# Variants of a minibinder against sulfurtransferase TusA

The target was the sulfurtransferase TusA from Piscirickettsiaceae.

Target sequence: MAETTRIDAKGLKCPMPVIKLQQQTRKSHAGDRLLIECTDPGAEKDITSWCRVNKHKVIKIDATNTGCTIEIEVHTS

Starting binder sequence: GPNNGLEFSVRVRVSKRRVARVPVHARFMKNTVTVMIFALRKLSRKVIRRVVRRVRRRVRRLAGSRRIRIYVLLQ

Predicted complex (target, then binder):
């Protein structure tokens, strides 16, 4: 079973959460699960847009007291 | 907010027979519009500069008095 890698992007503003997620995907294999923690109000939209472009699958999005978490499954071409 | 984002693409010629479609995500904030250009790493510096110029021009028409910040994210 694949382990989920956690990415701490709390406190980071656009575009840094996306950049941090991209850096992690470059170290990942297809099927890997990543969970990114965000506080920037627009990070959800930024990340889902980036995932769509890169064909990463958005598994779930959960609201938190200070923002959201987004779990994705990595795709590699 | 849910209507703060704009997504579009810019098409640019990369060779005689090939046109690249470059996705763009813009987020409009109070004093700034932040623009992410999702450019393939293989695109030349010259092509990327042309993309940035076109994106800035389109976003300028929508930005009002906002400062435009452009980030090229190499894919």
């Amino acid at each position: 079973m694949a382990e989920t890698t956690r990415i701490d992007a709390k406190g980071l503003k656009c575009p840094m959460p996306v950049i941090k997620l991209q850096q992690q995907t470059r170290k990942s294999h297809a099927g890997d699960r990543l969970l990114i923690e965000c506080t920037d109000p627009g990070a959800e939209k930024d990340i889902t847009s980036w995932c769509r472009v890169n064909k990463h699958k958005v598994i779930k999005i959960d609201a938190t007291n200070t923002g959201c978490t987004i779990e994705i499954e990595v795709h590699t071409s | 907010g849910p209507n703060n984002g704009l997504e579009f693409s810019v098409r640019v010629r990369v060779s005689k027979r090939r046109v690249a479609r470059v996705p763009v995500h813009a987020r409009f904030m109070k004093n700034t519009v932040t623009v992410m250009i999702f450019a393939l790493r293989k695109l030349s510096r010259k092509v990327i500069r042309r993309v940035v110029r076109r994106v800035r021009r389109r976003v300028r028409r929508l930005a009002g008095s906002r400062r435009i910040r452009i980030y090229v994210l190499l894919q």

Every structure and binding outcome here is a prediction drawn from a modelled interface, not a measurement.

## The binder's strands and C-terminal end

The first variant combined the binder replacements H25R and Q75Y, which were predicted to make it far inferior at binding the target to the starting design, the initial baseline. In that baseline, H25 on strand 2 lay against target K45, D46 and S49 and hydrogen-bonded to D46. The terminal Q75 hydrogen-bonded to target Q22, W50 and N54. The variant could not be placed reliably on the target, and the loss could not be assigned to either replacement.

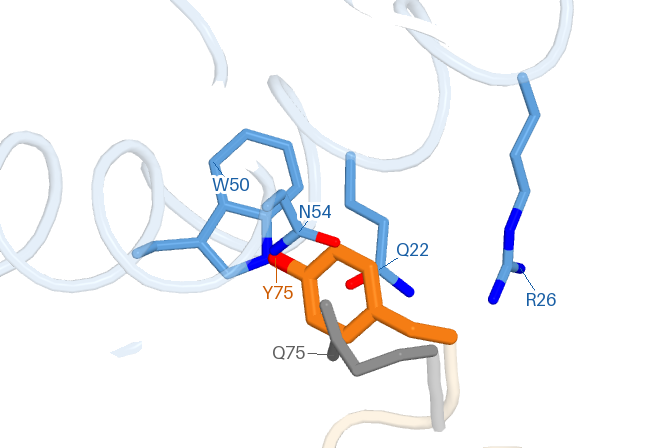
Q75Y overlaid on the baseline pose, with the old side chain in gray, the new one in orange and target Q22, R26, W50 and N54 in blue. Each close-up shows one of several predicted models, with close polar atoms joined by dashes; the text follows the consensus of the predictions, so the two can differ.

With G5T, predicted binding improved. Glycine at this strand 1 position had no lasting contact, whereas threonine rested against target K45. Binder H25 also gained a hydrogen bond to target S49, while binder Q75 lost one to target W50. Threonine suits a β-strand better than glycine does, so it may have steadied the strand as well as adding contact surface. This variant became the baseline.

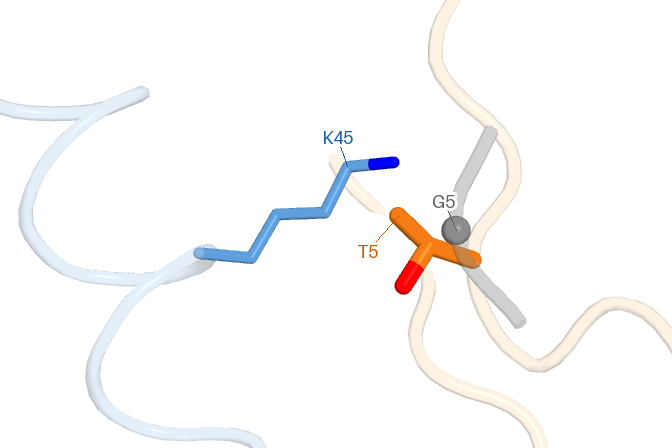
G5T beside target K45.

Predicted affinity for the L73S variant went down sharply. L73, on strand 4, had nestled against target V18 and I19, a hydrophobic patch on a helix. With serine, no dependable bound arrangement emerged, probably because a small polar side chain covers such a patch poorly. The baseline kept L73.

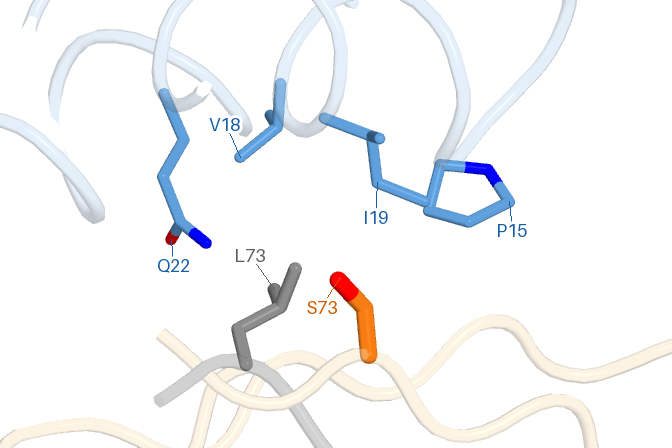
L73S overlaid on the baseline pose, near target P15, V18, I19 and Q22.

The binder bearing E7H and R41D greatly underperformed the baseline in the calculations. E7 on strand 1 had formed a hydrogen bond to target S49 and a salt bridge with target R52, and histidine kept neither. Loop residue R41 had sat near the like-charged target R26, but aspartate found no stable partner there. Binder R27 also lost its contacts with target G42 and D46, including the salt bridge to D46. Any relief of charge repulsion was apparently outweighed, and both replacements were dropped.

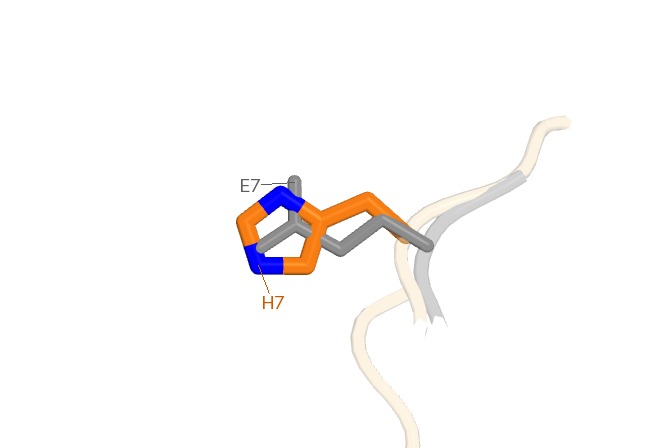
E7H with the baseline binder overlaid on the variant's pose, and no target residue near enough to draw.

## The target surface from D40 to N54

Relative to the baseline, R27N made the design a poorer predicted binder. R27 on strand 2 had touched target C14, G42 and D46 and formed salt bridges with both D40 and D46. Asparagine hydrogen-bonded to D46 and the backbone of G42, and new contacts appeared between binder M29 and target P41 and between binder Y71 and target C14. These did not make up the difference, suggesting that the acidic pair preferred a long, positively charged partner. R27 stayed.

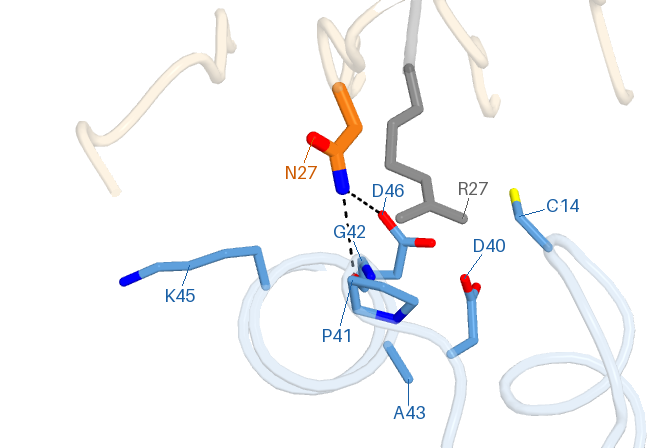
R27N among target C14, D40, P41, G42, A43, K45 and D46.

The calculations indicated that F38E strongly disfavored complex formation. F38 on strand 3 had leaned on target W50 and V53, and the glutamate variant gave no trustworthy model of the complex. A carboxylate is costly to remove from water, and these largely nonpolar neighbors probably offered little in return. The replacement was discarded.

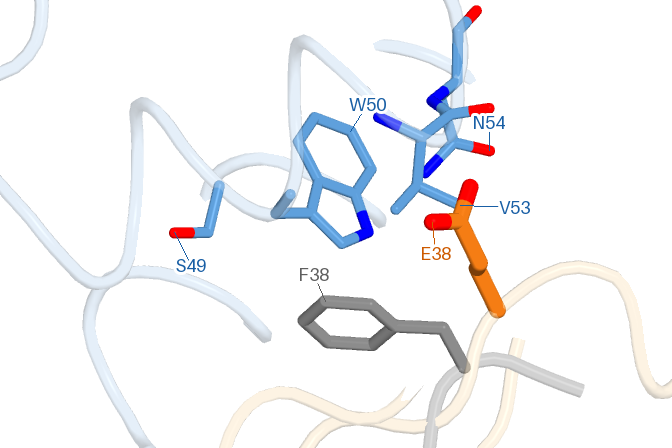
F38E overlaid on the baseline pose, near target S49, W50, V53 and N54.

In terms of predicted binding, F38Y left the binder on par with the baseline. Tyrosine met target W50 and V53 as phenylalanine had, and binder R27 added a hydrogen bond to the backbone of target G42. Together with the glutamate result, this suggested that the ring did the useful work and the hydroxyl was merely tolerated. The baseline retained F38.

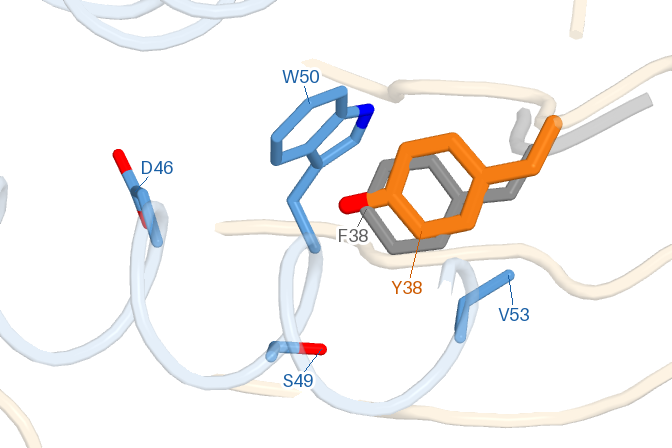
F38Y beside target D46, S49, W50 and V53.

When M36S was paired with F38Y, modelled binding suffered badly. M36 on strand 3 had reached target P15, V18 and D46, while F38 covered target W50 and V53. The variant's position on the target was uncertain. Since F38Y alone had been neutral on this same baseline, M36S was the likely cause, presumably because serine was too short and polar to fill the space methionine had occupied. Neither replacement was kept.

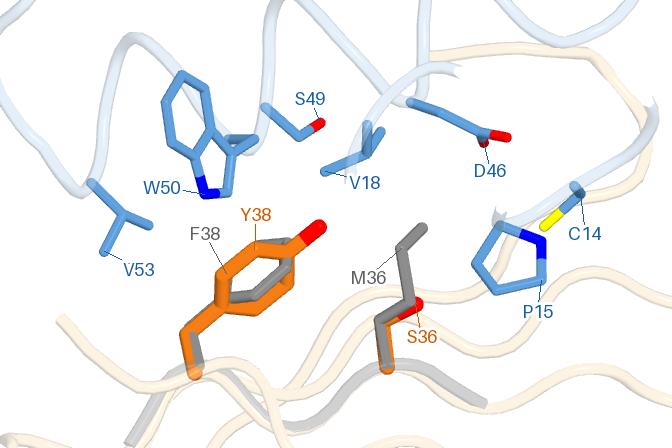
M36S and F38Y overlaid on the baseline pose, with target C14, P15, V18, D46, S49, W50 and V53.

Predicted affinity for the variant carrying R27I and Q75Y fell steeply. Isoleucine could not supply the salt bridges from R27 to target D40 and D46, and tyrosine replaced a glutamine that only grazed target R26 and N54 in this baseline. No reliable complex was obtained. Losing the charge was a plausible cause, given R27N, but Q75Y had also appeared in the first variant and was never tested alone. The baseline was unchanged.

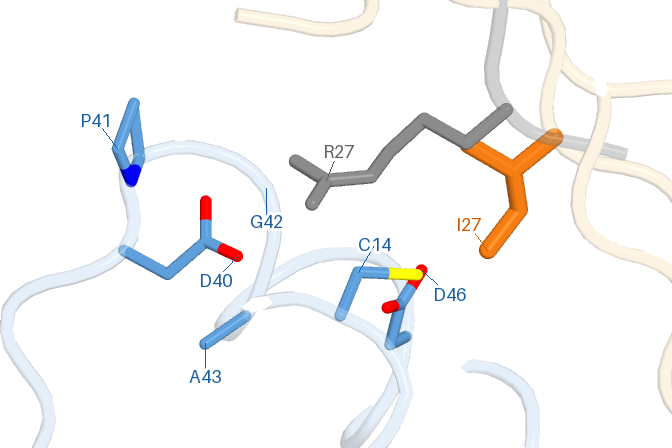
R27I among target C14, D40, P41, G42, A43 and D46.

## The binder's helix, sheet and loops

The binder bearing K46R and L62I outperformed the baseline in predicted binding. Both positions lay on the binder's helix, and neither held a steady contact with the target before or after, so the contacts did not explain the gain. The two conservative replacements were carried forward together as the new baseline, with their separate contributions unknown.

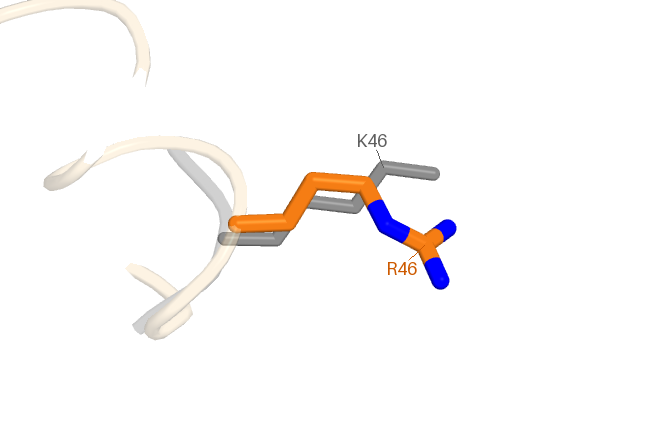
K46R, with no target residue near enough to draw.

Compared with that baseline, Y71Q made the design a much poorer predicted binder. Y71 on strand 4 had rested on target P15, and with glutamine the binder had no well-defined placement. Aromatic rings pair well with proline rings, and a flexible amide probably could not provide the same flat surface. Y71 was retained.

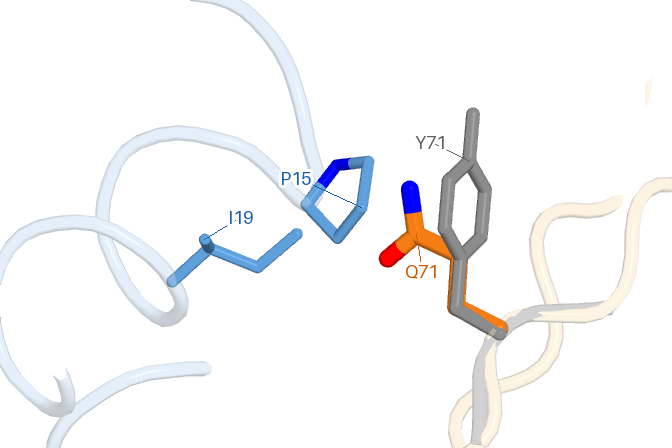
Y71Q overlaid on the baseline pose, near target P15 and I19.

According to the calculations, T5D together with F38Y heavily disfavored complex formation. D5 kept threonine's contact with target K45 and even added a salt bridge to it, while Y38 still covered target W50 and V53. Elsewhere, however, binder H25 lost its hydrogen bond to target D46, binder R27 its salt bridge with target D40, and binder M36 its contact with target V18.

F38Y had been neutral on the preceding baseline, so suspicion fell on T5D or the combination. Aspartate is a poor strand former and may have shifted the sheet, gaining a local charge pair at the expense of other interactions. The variant was set aside.

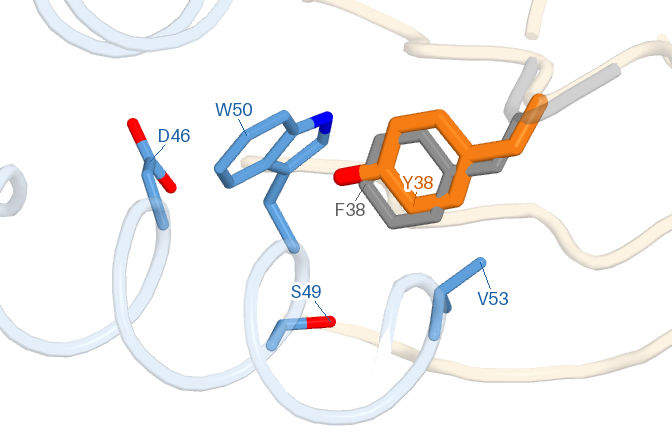
F38Y in the variant that also carried T5D, with target D46, S49, W50 and V53.

For binding the target, L6E with V19I was expected to leave the binder level with the baseline. Position 6 on strand 1 and position 19 on strand 2 made no persistent target contact in either form, which may be why even an added charge was tolerated. Neither replacement was adopted.

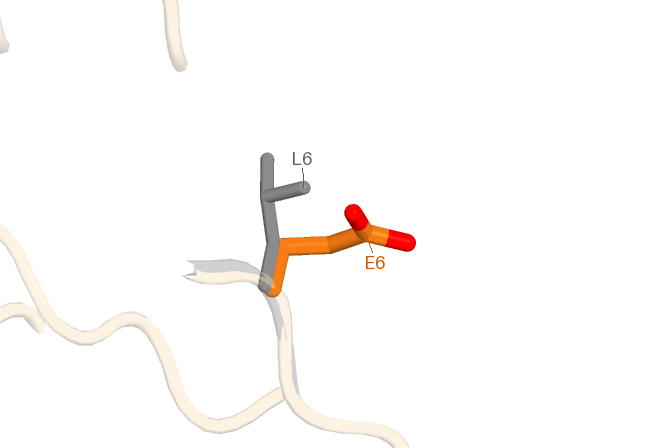
L6E, with no target residue within drawing range.

In the case of R17K, computed binding was essentially unaffected. The replacement preserved the positive charge of a binder loop position that did not engage the target as either arginine or lysine. The baseline kept R17.

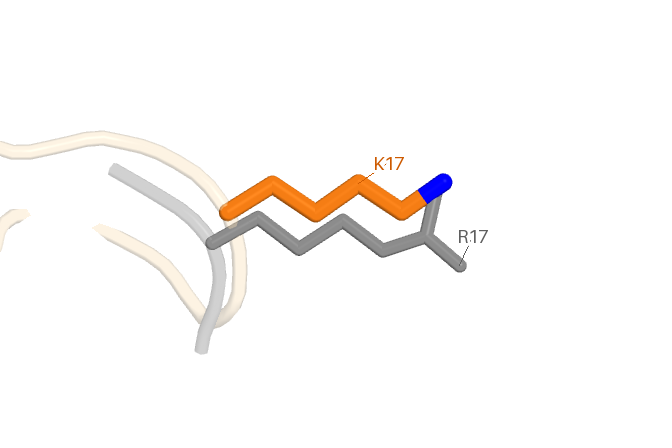
R17K, with no target residue close enough to show.

## Around target R52, the C14 loop and the Q22 helix

Predicted affinity for the variant with E7D and T34V went up. The shorter D7 preserved the hydrogen bond to target S49 and the salt bridge with target R52. On strand 3, V34 touched target C14 and P15 as threonine had, while binder H25 lost its contact with target K45.

Because both positions kept their partners, the contacts alone did not account for the gain. Valine has a methyl where threonine has a hydroxyl, which may have suited the nonpolar loop residues, and aspartate may have held the same interactions with less flexibility. Neither was tested alone, and both entered the baseline.

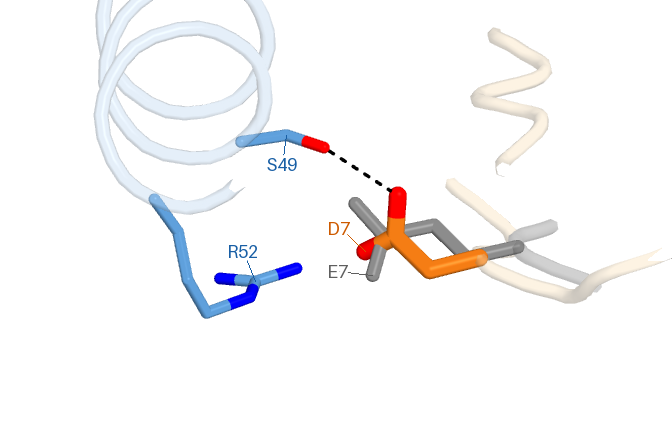
E7D beside target S49 and R52.

The binder bearing M29W and M36Y performed much like the baseline in the predictions. Loop residue M29 had touched target C14, whereas tryptophan met target P41 instead. Y36 kept methionine's contacts with target P15, V18 and D46 and added a hydrogen bond to D46. Binder H25 and L73 regained target K45 and V18, respectively, while binder R27 lost target C14 and binder V34 lost target P15. Gains and losses may have cancelled. Position 36 seemed able to hold another large side chain, at least in this pairing, but the variant was not carried forward.

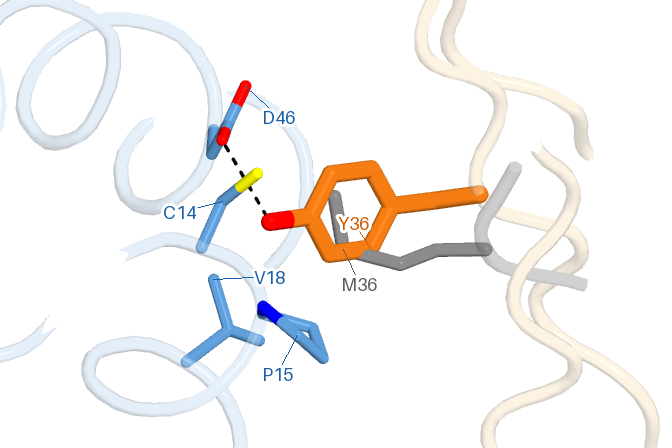
M36Y among target C14, P15, V18 and D46.

Relative to the baseline, Y71R with L73K gave a far poorer predicted binder. Y71 had covered target P15 and L73 had covered target I19, and the variant could not be positioned with confidence. Both replacements brought positive charge to a nonpolar surface, a likely mismatch that agreed with the earlier losses from polar residues at each position. Both were rejected.

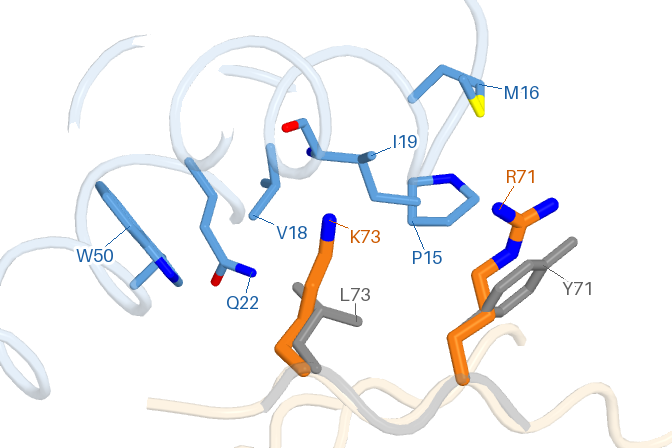
L73K and Y71R overlaid on the baseline pose, with target P15, M16, V18, I19, Q22 and W50.

The calculations indicated that L73S combined with L74E disfavored complex formation. S73 exchanged leucine's contact with target I19 for a hydrogen bond to target Q22. E74 kept the hydrogen bonds to target Q22 and R26, which came from the binder's backbone. Binder L40 gained contact with target V53 and binder R41 no longer sat near target R26, but binder Q75 lost hydrogen bonds to target Q22 and W50.

The new polar contact apparently did not compensate for the lost hydrophobic cover. The drop was milder than for L73S alone, but the baselines differed, so L74E could not be credited with softening it. The baseline stood.

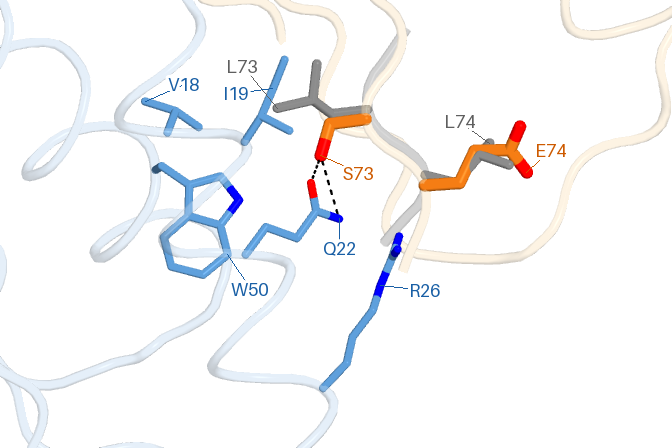
L74E and L73S with target V18, I19, Q22, R26 and W50.

## The interface as a whole

The best design carried G5T, E7D, T34V, K46R and L62I. Its predicted binding was far better than that of the starting design, and its interface was modelled with confidence.

Final binder sequence: GPNNTLDFSVRVRVSKRRVARVPVHARFMKNTVVVMIFALRKLSRRVIRRVVRRVRRRVRRIAGSRRIRIYVLLQ

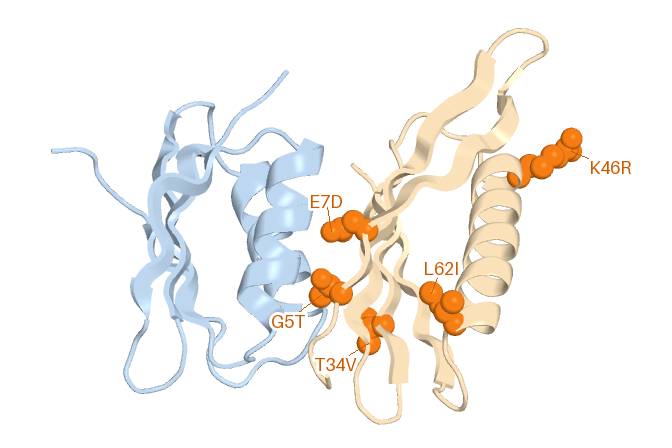
The whole final complex, with the target in pale blue, the binder in pale orange and the side chains that differ from the start as orange spheres.

The predictions favored a binder sheet that covered the target's nonpolar patches with sizeable hydrophobic side chains. That meant tyrosine at binder position 71 over target P15, leucine at 73 against target I19, and phenylalanine or tyrosine at 38 on target W50 and V53. Position 36 appeared to need a large residue, such as methionine, spanning target P15, V18 and D46. Threonine at position 5, beside target K45, was preferred to glycine. Valine at 34, on target C14 and P15, was supported only jointly with D7, just as the binder's helix residues R46 and I62 were supported only as a pair.

Around these patches, the favored polar partners were arginine at binder position 27 for target D40 and D46, and an acidic residue at 7 for target S49 and R52. The best model also kept hydrogen bonds from binder H25 to target D46 and S49, from the backbone of binder L74 to target Q22 and R26, and from binder Q75 to target Q22, W50 and N54, although no variant isolated their value.

The predictions argued against small polar or charged residues at binder positions 36, 38, 71 and 73, and against giving up the charge at 27 or, less certainly, at 7. They also discouraged judging a replacement by a new hydrogen bond or salt bridge alone: the variants in which binder N27, D5 or S73 made such an interaction lost others and were all predicted to bind less well.